The binder covered a largely helical surface, with adjoining loops, on the XRE-family helix-turn-helix domain of a DNA-binding transcriptional regulator from Lachnospira. It was an antibody Fv, and its heavy and light chains, like the target, were each numbered sequentially rather than by an antibody scheme.

Target sequence: MNQQIGKRIKQLRTEKDLSREDLALKIGISTAQLYRIETKGANFSTETLIELCKYFNVDSNYILDGVITDYFIKNKIKDIINDWI

Starting design: VH: DVQLQESGPSLVKPSQTLSLTCSVTGDSITNDLWSWIRKFPGNRLEYMGYVLSDGDIYYNPSLKSRISITRDTSKNQYYLDLNSVTTEDTATYYCANDDFEYWGQGTLVTVSA VL: DIVLTQSPATLSVTPGNSVSLSCRASQSVDQYLHWYQQKSHESPRLLIKYVYELQSGIPSRFSGSGSGTDFTLSINSVETEDFGMYFCQQTESDVSTFGGGTKLEIK

In silico complex, binder last:
Amino acid sequence: MNQQIGKRIKQLRTEKDLSREDLALKIGISTAQLYRIETKGANFSTETLIELCKYFNVDSNYILDGVITDYFIKNKIKDIINDWI
Amino acid sequence: DVQLQESGPSLVKPSQTLSLTCSVTGDSITNDLWSWIRKFPGNRLEYMGYVLSDGDIYYNPSLKSRISITRDTSKNQYYLDLNSVTTEDTATYYCANDDFEYWGQGTLVTVSA
Amino acid sequence: DIVLTQSPATLSVTPGNSVSLSCRASQSVDQYLHWYQQKSHESPRLLIKYVYELQSGIPSRFSGSGSGTDFTLSINSVETEDFGMYFCQQTESDVSTFGGGTKLEIK
């Protein structure tokens, strides 16, 4: 379960061409901790979740469950709506 | 089963470079974060640095001018070089994986004239 | 650097009694706090990670508590195999640091 969360975080980061160092600085955790979150499904705080949502302009439903919401679509990926129909 | 073993000299003279090898078996060094830690006389532990699965490296700032961590994925080994050592670098040196589930046995390195 | 202060430095206990070991951080480490046991001439052994997560193979008499800056390792009904050094570690920052250790010894 947590490994799927980590994969989505890594995907969001790599889609923006961000290094782990850059993202870790923005969300207020160590680079090694971001590595653990992305690759090993390590736990993270509510504050870290909030910072991820703010930085990537996504809601927590996407990060935690992989649920693509209207909020996610409006802000990030319009083509996904067309594929669902 | 993952096993780690440190190897290198047990005695190094001041101003020389301390060089250690960590040999890893049971997993590829490209699959984890690999660390160097040392324990000084008096039981103080110091985290020295790490190499990530993708090859990115981190050094403790207190050591940054003197430390180098490298790896050879074909030999499944990673290495510590510590330049310009003094007697204050006398310690037991450990290699370990990310969450310290697996540690090497430790190797005592004495820096003495 | 985040300083971890462990207390007491030495704790003498009769087997069968319970003990608590303290680790205090100079600033919040959130829940990125881990506990290790090290016996003489052995490598450190991970007991608990992320404050509460008891590792596989570690007896249930070990437990962790705390948050932020104040953390406790508890050993319920100490056994003779539990004597040795105990270290806390924070991984909140890229400069991971360890506490100075608590020596648990037989009374």

All structures and outcomes were computed, and none came from an assay. Each mutant was made from, and compared with, the best design so far. Below, residues marked heavy or light belong to the binder.

The call for heavy D56Y, in CDR-H2, was that predicted binding went up. The starting design could not be placed reliably on the target, so the aspartate had no contacts to compare. The tyrosine lay against target Glu21 and Thr31 and hydrogen-bonded to Glu21. A neutral ring that can donate a hydrogen bond plausibly suited this acidic neighbour better than another carboxylate. The substitution was carried forward.

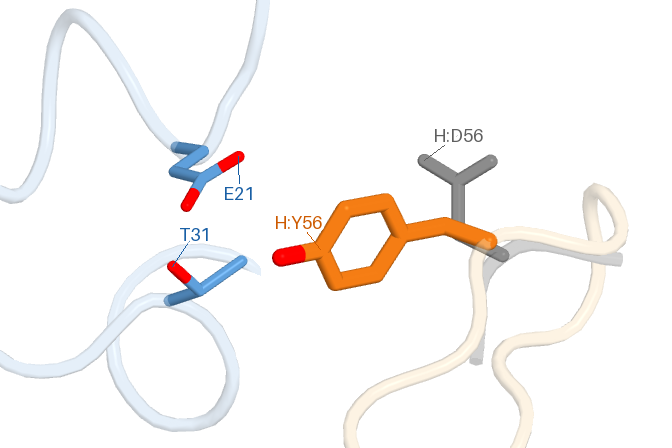
Heavy D56Y near target Glu21 and Thr31, with the old side chain in gray, the new one in orange and target residues in blue. Throughout, dashed lines are the polar contacts of just the one model drawn; some don't hold up in repeat predictions, and the text doesn't count them.

The heavy D32S change, in CDR-H1, seemed to help modelled binding. The aspartate had formed a salt bridge with target Lys40, whereas serine only grazed Lys40 and Tyr35. Elsewhere, the backbones of heavy Asn31 and heavy Asp98 gained hydrogen bonds to target Lys40 and Arg36, respectively, and light Gln31 settled against target Ser45. Removing the aspartate may have allowed a fit worth more than the salt bridge. The serine was kept.

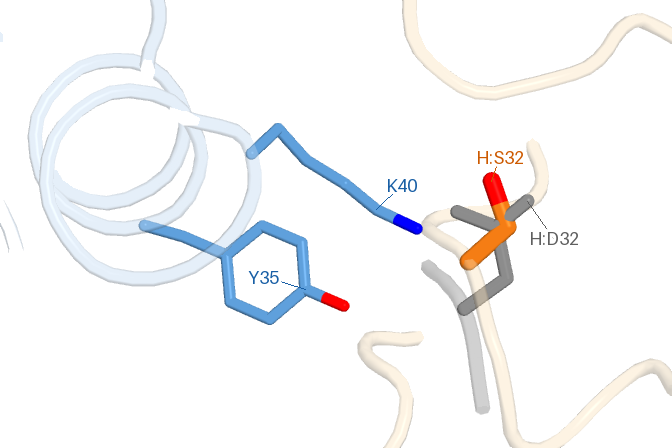
Heavy D32S beside target Tyr35 and Lys40.

When light Y50W was applied in CDR-L2, the predicted interaction weakened sharply. The tyrosine had rested against target Gln33 and Ala42 and hydrogen-bonded to Gln33, while tryptophan retained only the packing against Gln33. Heavy Asp98 also lost its packing with target Lys40, light Tyr32 its packing with Phe44, and light Glu53 its hydrogen bond to Asn43. Such scattered losses suggested that the larger ring disturbed the seating of both chains. Tyrosine stayed.

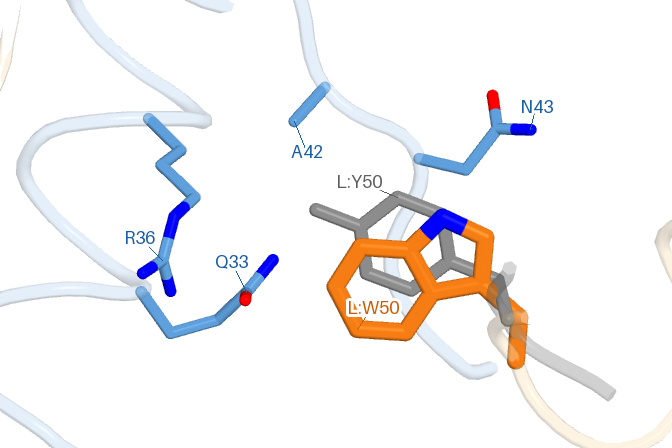
Light Y50W with target Gln33, Arg36, Ala42 and Asn43.

The light D94N mutant, altered in CDR-L3, was modelled as a much weaker binder and was discarded. The aspartate had nestled against target Ser30 and Thr31, hydrogen-bonding to the Thr31 side chain and to the backbone of Thr31 and Ala32. Asparagine kept only the Ser30 contact and the Thr31 backbone bond, and contacts with target Lys40 and Ser45 were lost elsewhere. Thr31 and Ala32 begin a helix, where exposed backbone NH groups and a partial positive charge favor a carboxylate. The neutral amide, though similar in size, probably capped this helix poorly.

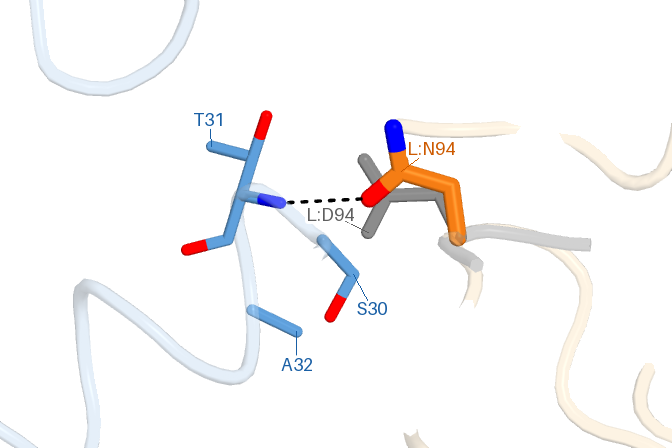
Light D94N with target Ser30, Thr31 and Ala32.

For light E92I, also in CDR-L3, the prediction was stronger binding. Both glutamate and isoleucine leaned on target Ile29 and shared a main-chain hydrogen bond with Ser30, and the only difference in contacts was that light Glu53 lost its bond to target Asn43. The contacts therefore did not explain the gain, although a hydrocarbon side chain is a more natural partner for Ile29 than a charged one. Isoleucine joined the two heavy-chain substitutions in the best design so far.

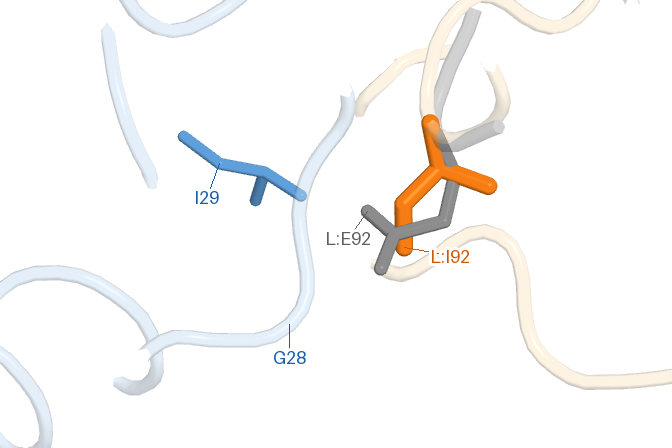
Light E92I next to target Gly28 and Ile29.

The light Y50E change appeared to hurt predicted binding and was dropped. In the best design so far, the tyrosine lay across target Gln33, Ala42 and Asn43 and hydrogen-bonded to Gln33. Glutamate merely brushed Gln33 and Asn43. It presumably covered too little of this neutral patch to repay the cost of bringing a charge into it.

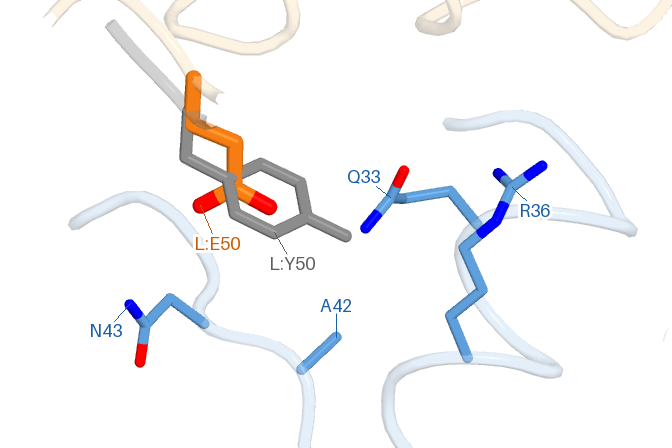
Light Y50E with target Gln33, Arg36, Ala42 and Asn43.

With heavy D98Y applied in CDR-H3, modelled binding persisted essentially unchanged. The aspartate's salt bridge to target Arg36 gave way to a backbone hydrogen bond and packing against the same arginine. Contact with target Lys40 remained, and light Glu53 regained its bond to Asn43. The ring may have offset the lost charge pair, particularly as heavy Asp99 offered Arg36 another acidic partner. The aspartate was retained.

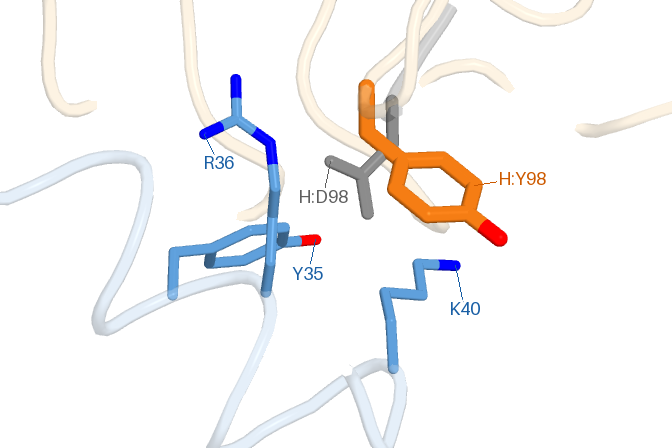
Heavy D98Y among target Tyr35, Arg36 and Lys40.

The heavy S53A mutant, altered in CDR-H2, bound about equally well in the model. Serine had both touched and hydrogen-bonded to target Tyr35, and alanine preserved the touch without the bond. The hydroxyl thus seemed to add little, perhaps because water could serve Tyr35 just as well. Serine remained.

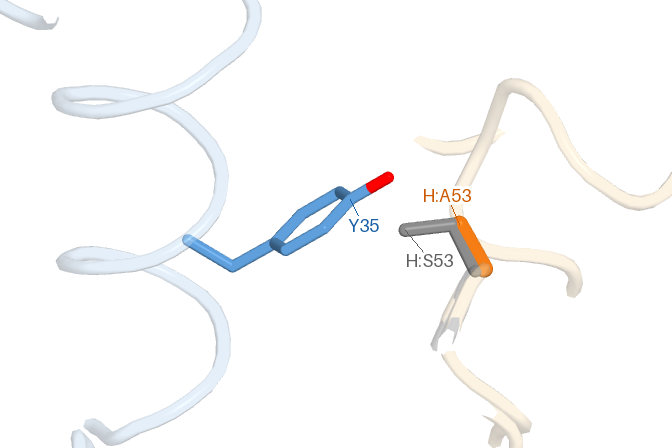
Heavy S53A beside target Tyr35.

The call for light E53L, in CDR-L2, was that predicted binding stayed flat. Glutamate had only skimmed target Asn43 in the best design so far, and leucine sat more fully against it. A nonpolar side chain probably had little to gain from this polar loop residue, and the substitution was not adopted.

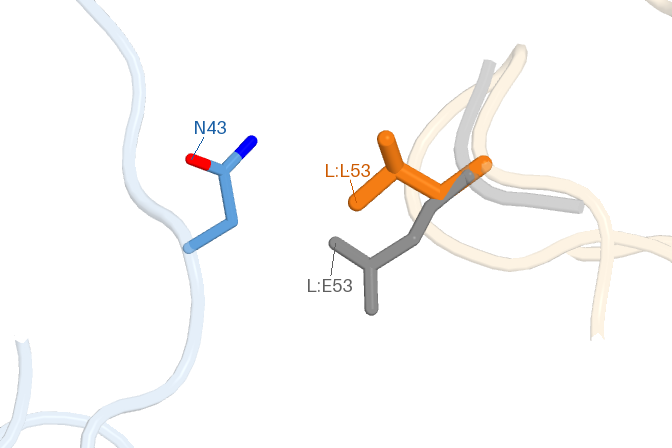
Light E53L beside target Asn43.

The light Y50R change seemed to impair binding in the model and was rejected. Arginine lay along target Asn43 and Phe44, giving up the tyrosine's contacts with Gln33 and Ala42. A restored hydrogen bond from light Glu53 to Asn43 did not compensate. Together with the glutamate result, this suggested that the site disfavored charge of either sign.

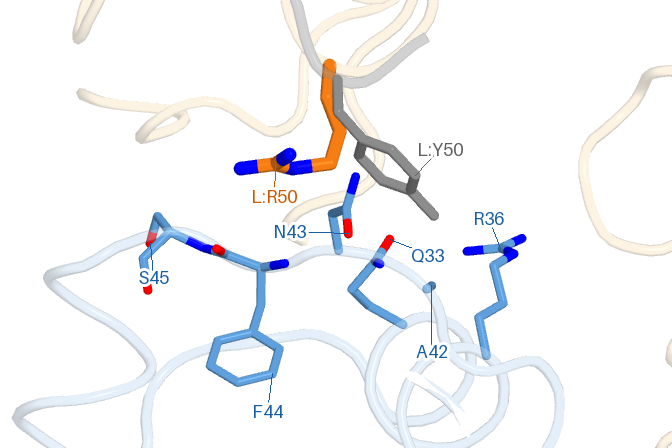
Light Y50R with target Gln33, Arg36, Ala42, Asn43, Phe44 and Ser45.

When light E53F was introduced, the expected strength of binding hardly moved. Like leucine, phenylalanine turned a glancing contact with target Asn43 into closer packing. Acidic, aliphatic and aromatic side chains all performed alike here, as would be expected at a permissive edge of the interface. Glutamate was left in place.

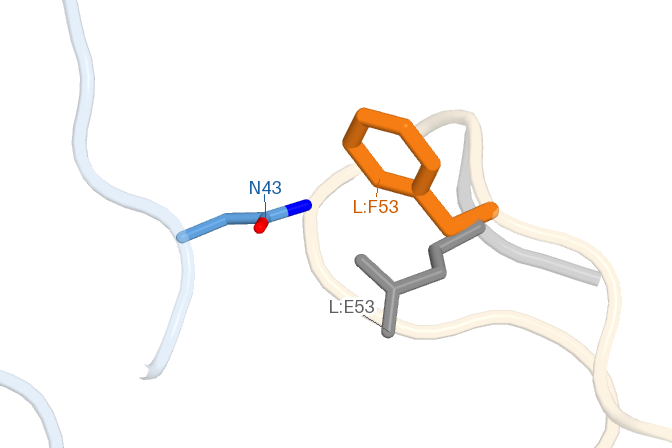
Light E53F beside target Asn43.

Modelled in complex with the target, the light Q31S mutant in CDR-L1 was seemingly no different as a binder. Glutamine had rested on target Ser45, which the shorter serine scarcely reached. Meanwhile, heavy Ser32 gained a hydrogen bond to target Lys40, and light Asp30 no longer sat close to the like-charged target Glu47. These shifts may have cancelled, or each may have mattered little. Glutamine was kept.

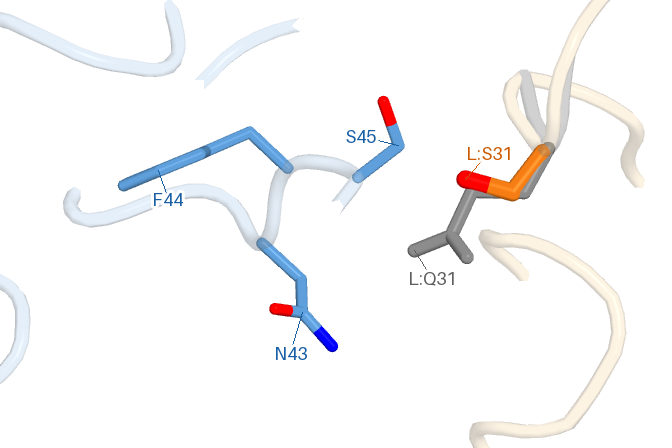
Light Q31S with target Asn43, Phe44 and Ser45.

For light Y50F, predicted binding was about level. Without the hydroxyl, the ring lost its hold on target Gln33 and Ala42 and lay against Asn43, Phe44 and Ser45. Light Glu53 bonded to Asn43 again, and the close approach of light Asp30 to target Glu47 was relieved. The tyrosine's hydrogen bond to Gln33 was apparently dispensable when a neutral ring of similar size remained. The substitution was not carried forward.

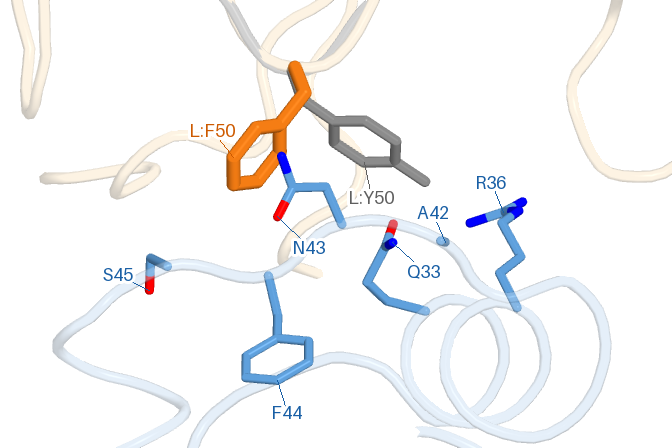
Light Y50F with target Gln33, Arg36, Ala42, Asn43, Phe44 and Ser45.

The heavy N31Q change, in CDR-H1, seemed to do nothing to computed binding. Both residues hydrogen-bonded to target Lys40 through their own backbone, which would explain why lengthening the side chain made no difference. Asparagine stayed.

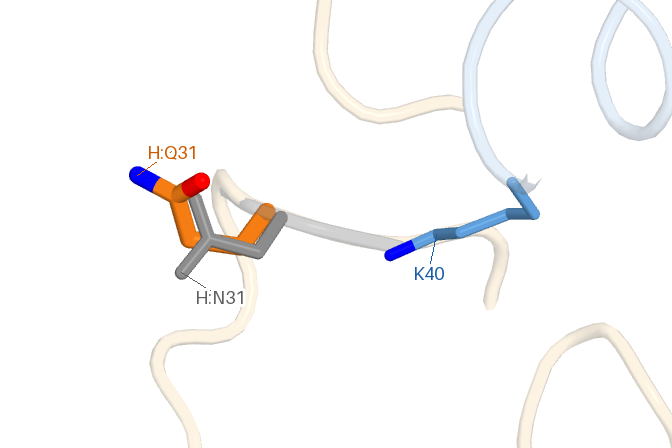
Heavy N31Q beside target Lys40.

When light Y32D was applied in CDR-L1, predicted binding fell steeply, and the complex could no longer be modelled with confidence. The tyrosine had fitted against target Ile29, Gln33 and Phe44 while hydrogen-bonding to Thr48 and the Ser45 backbone. A short, charged aspartate could presumably neither fill this partly hydrophobic site nor reach its polar partners. The mutant was discarded.

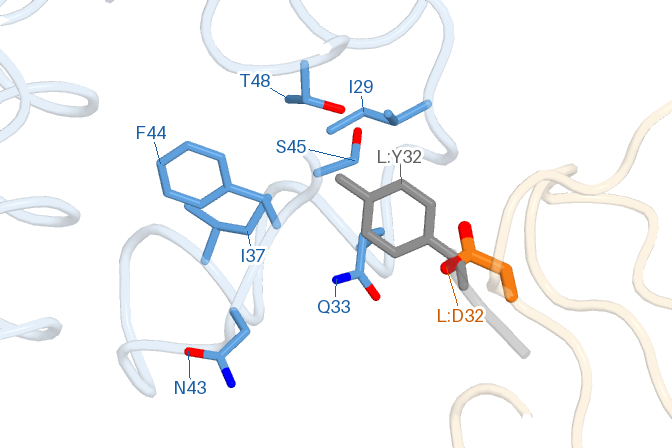
Light Y32D with target Ile29, Gln33, Ile37, Asn43, Phe44, Ser45 and Thr48.

The light Y50L mutant was modelled as binding about as well as the best design so far. Of the tyrosine's partners on the target, leucine touched only Asn43, to which light Glu53 again formed a hydrogen bond. Even the aromatic ring thus appeared optional, provided that the side chain was uncharged and not too bulky. Tyrosine was retained.

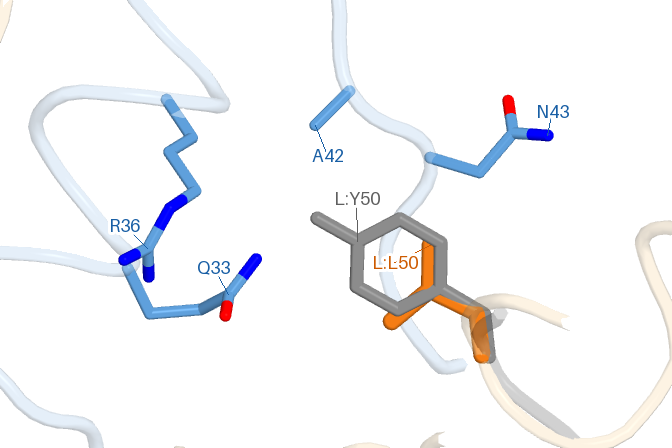
Light Y50L with target Gln33, Arg36, Ala42 and Asn43.

The call for heavy S32N was no appreciable change in predicted binding, and serine was kept. Asparagine, like serine, made only marginal contact with target Tyr35 and Lys40. Because asparagine is close to aspartate in size, the earlier gain at this position probably came from removing the negative charge rather than from shortening the side chain.

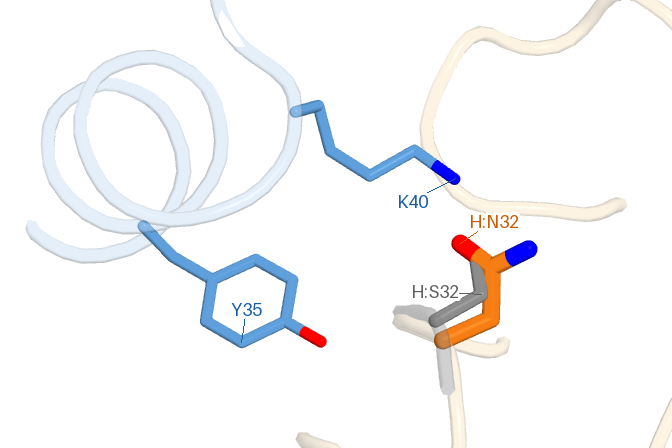
Heavy S32N beside target Tyr35 and Lys40.

The heavy S32R change appeared to leave modelled binding where it was. In place of the serine's faint contacts, arginine brought a positive charge close to target Lys40, yet no penalty emerged. Its flexible side chain may have kept that charge solvated. Serine was again retained.

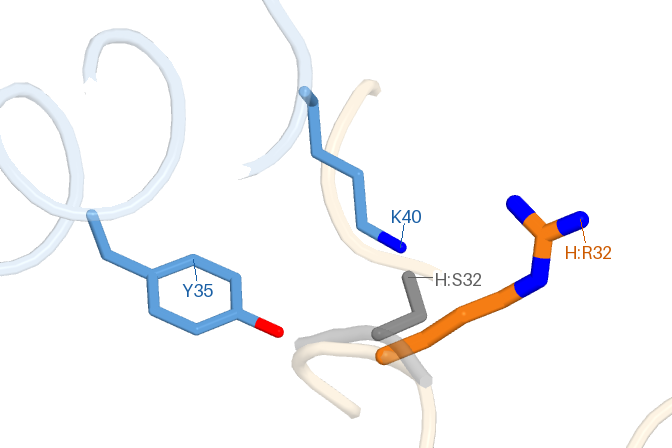
Heavy S32R beside target Tyr35 and Lys40.

The best design overall combined heavy D56Y + heavy D32S + light E92I. It was predicted to bind far better than the starting design, and its interface was modelled with confidence.

Final design: VH: DVQLQESGPSLVKPSQTLSLTCSVTGDSITNSLWSWIRKFPGNRLEYMGYVLSDGYIYYNPSLKSRISITRDTSKNQYYLDLNSVTTEDTATYYCANDDFEYWGQGTLVTVSA VL: DIVLTQSPATLSVTPGNSVSLSCRASQSVDQYLHWYQQKSHESPRLLIKYVYELQSGIPSRFSGSGSGTDFTLSINSVETEDFGMYFCQQTISDVSTFGGGTKLEIK

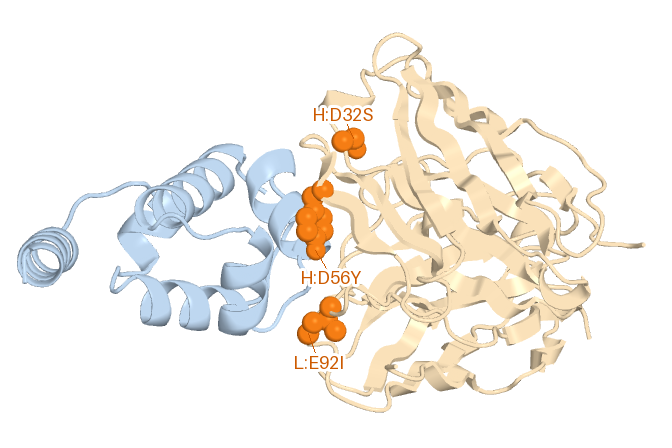
The whole final complex, with the target in pale blue, the binder in pale orange and the side chains that differ from the start as orange spheres.

Taken together, the predictions favored a binder anchored by light Tyr32, which filled the site between target Ile29, Gln33 and Phe44, and by light Asp94, whose carboxylate met the helix end at Thr31 and Ala32. They also preferred hydrophobic light Ile92 against target Ile29, and an uncharged side chain of moderate size at light position 50, whether tyrosine, phenylalanine or leucine. On the heavy chain they favored Tyr56, which in the final model rested on target Thr31 without its earlier bond to Glu21, and serine, asparagine or arginine at position 32. Salt bridges from heavy Asp54 to target Arg20 and from heavy Asp99 to Arg36, along with heavy Leu33, Tyr50 and Leu52 around target Ala32 and Tyr35, were present but untested. Heavy positions 31, 53 and 98 and light positions 31 and 53 tolerated the substitutions tried without predicted gain. The models argued against aspartate at heavy 32, heavy 56 or light 32, glutamate at light 92, tryptophan or a charge at light 50, and replacing the carboxylate at light 94 with an amide.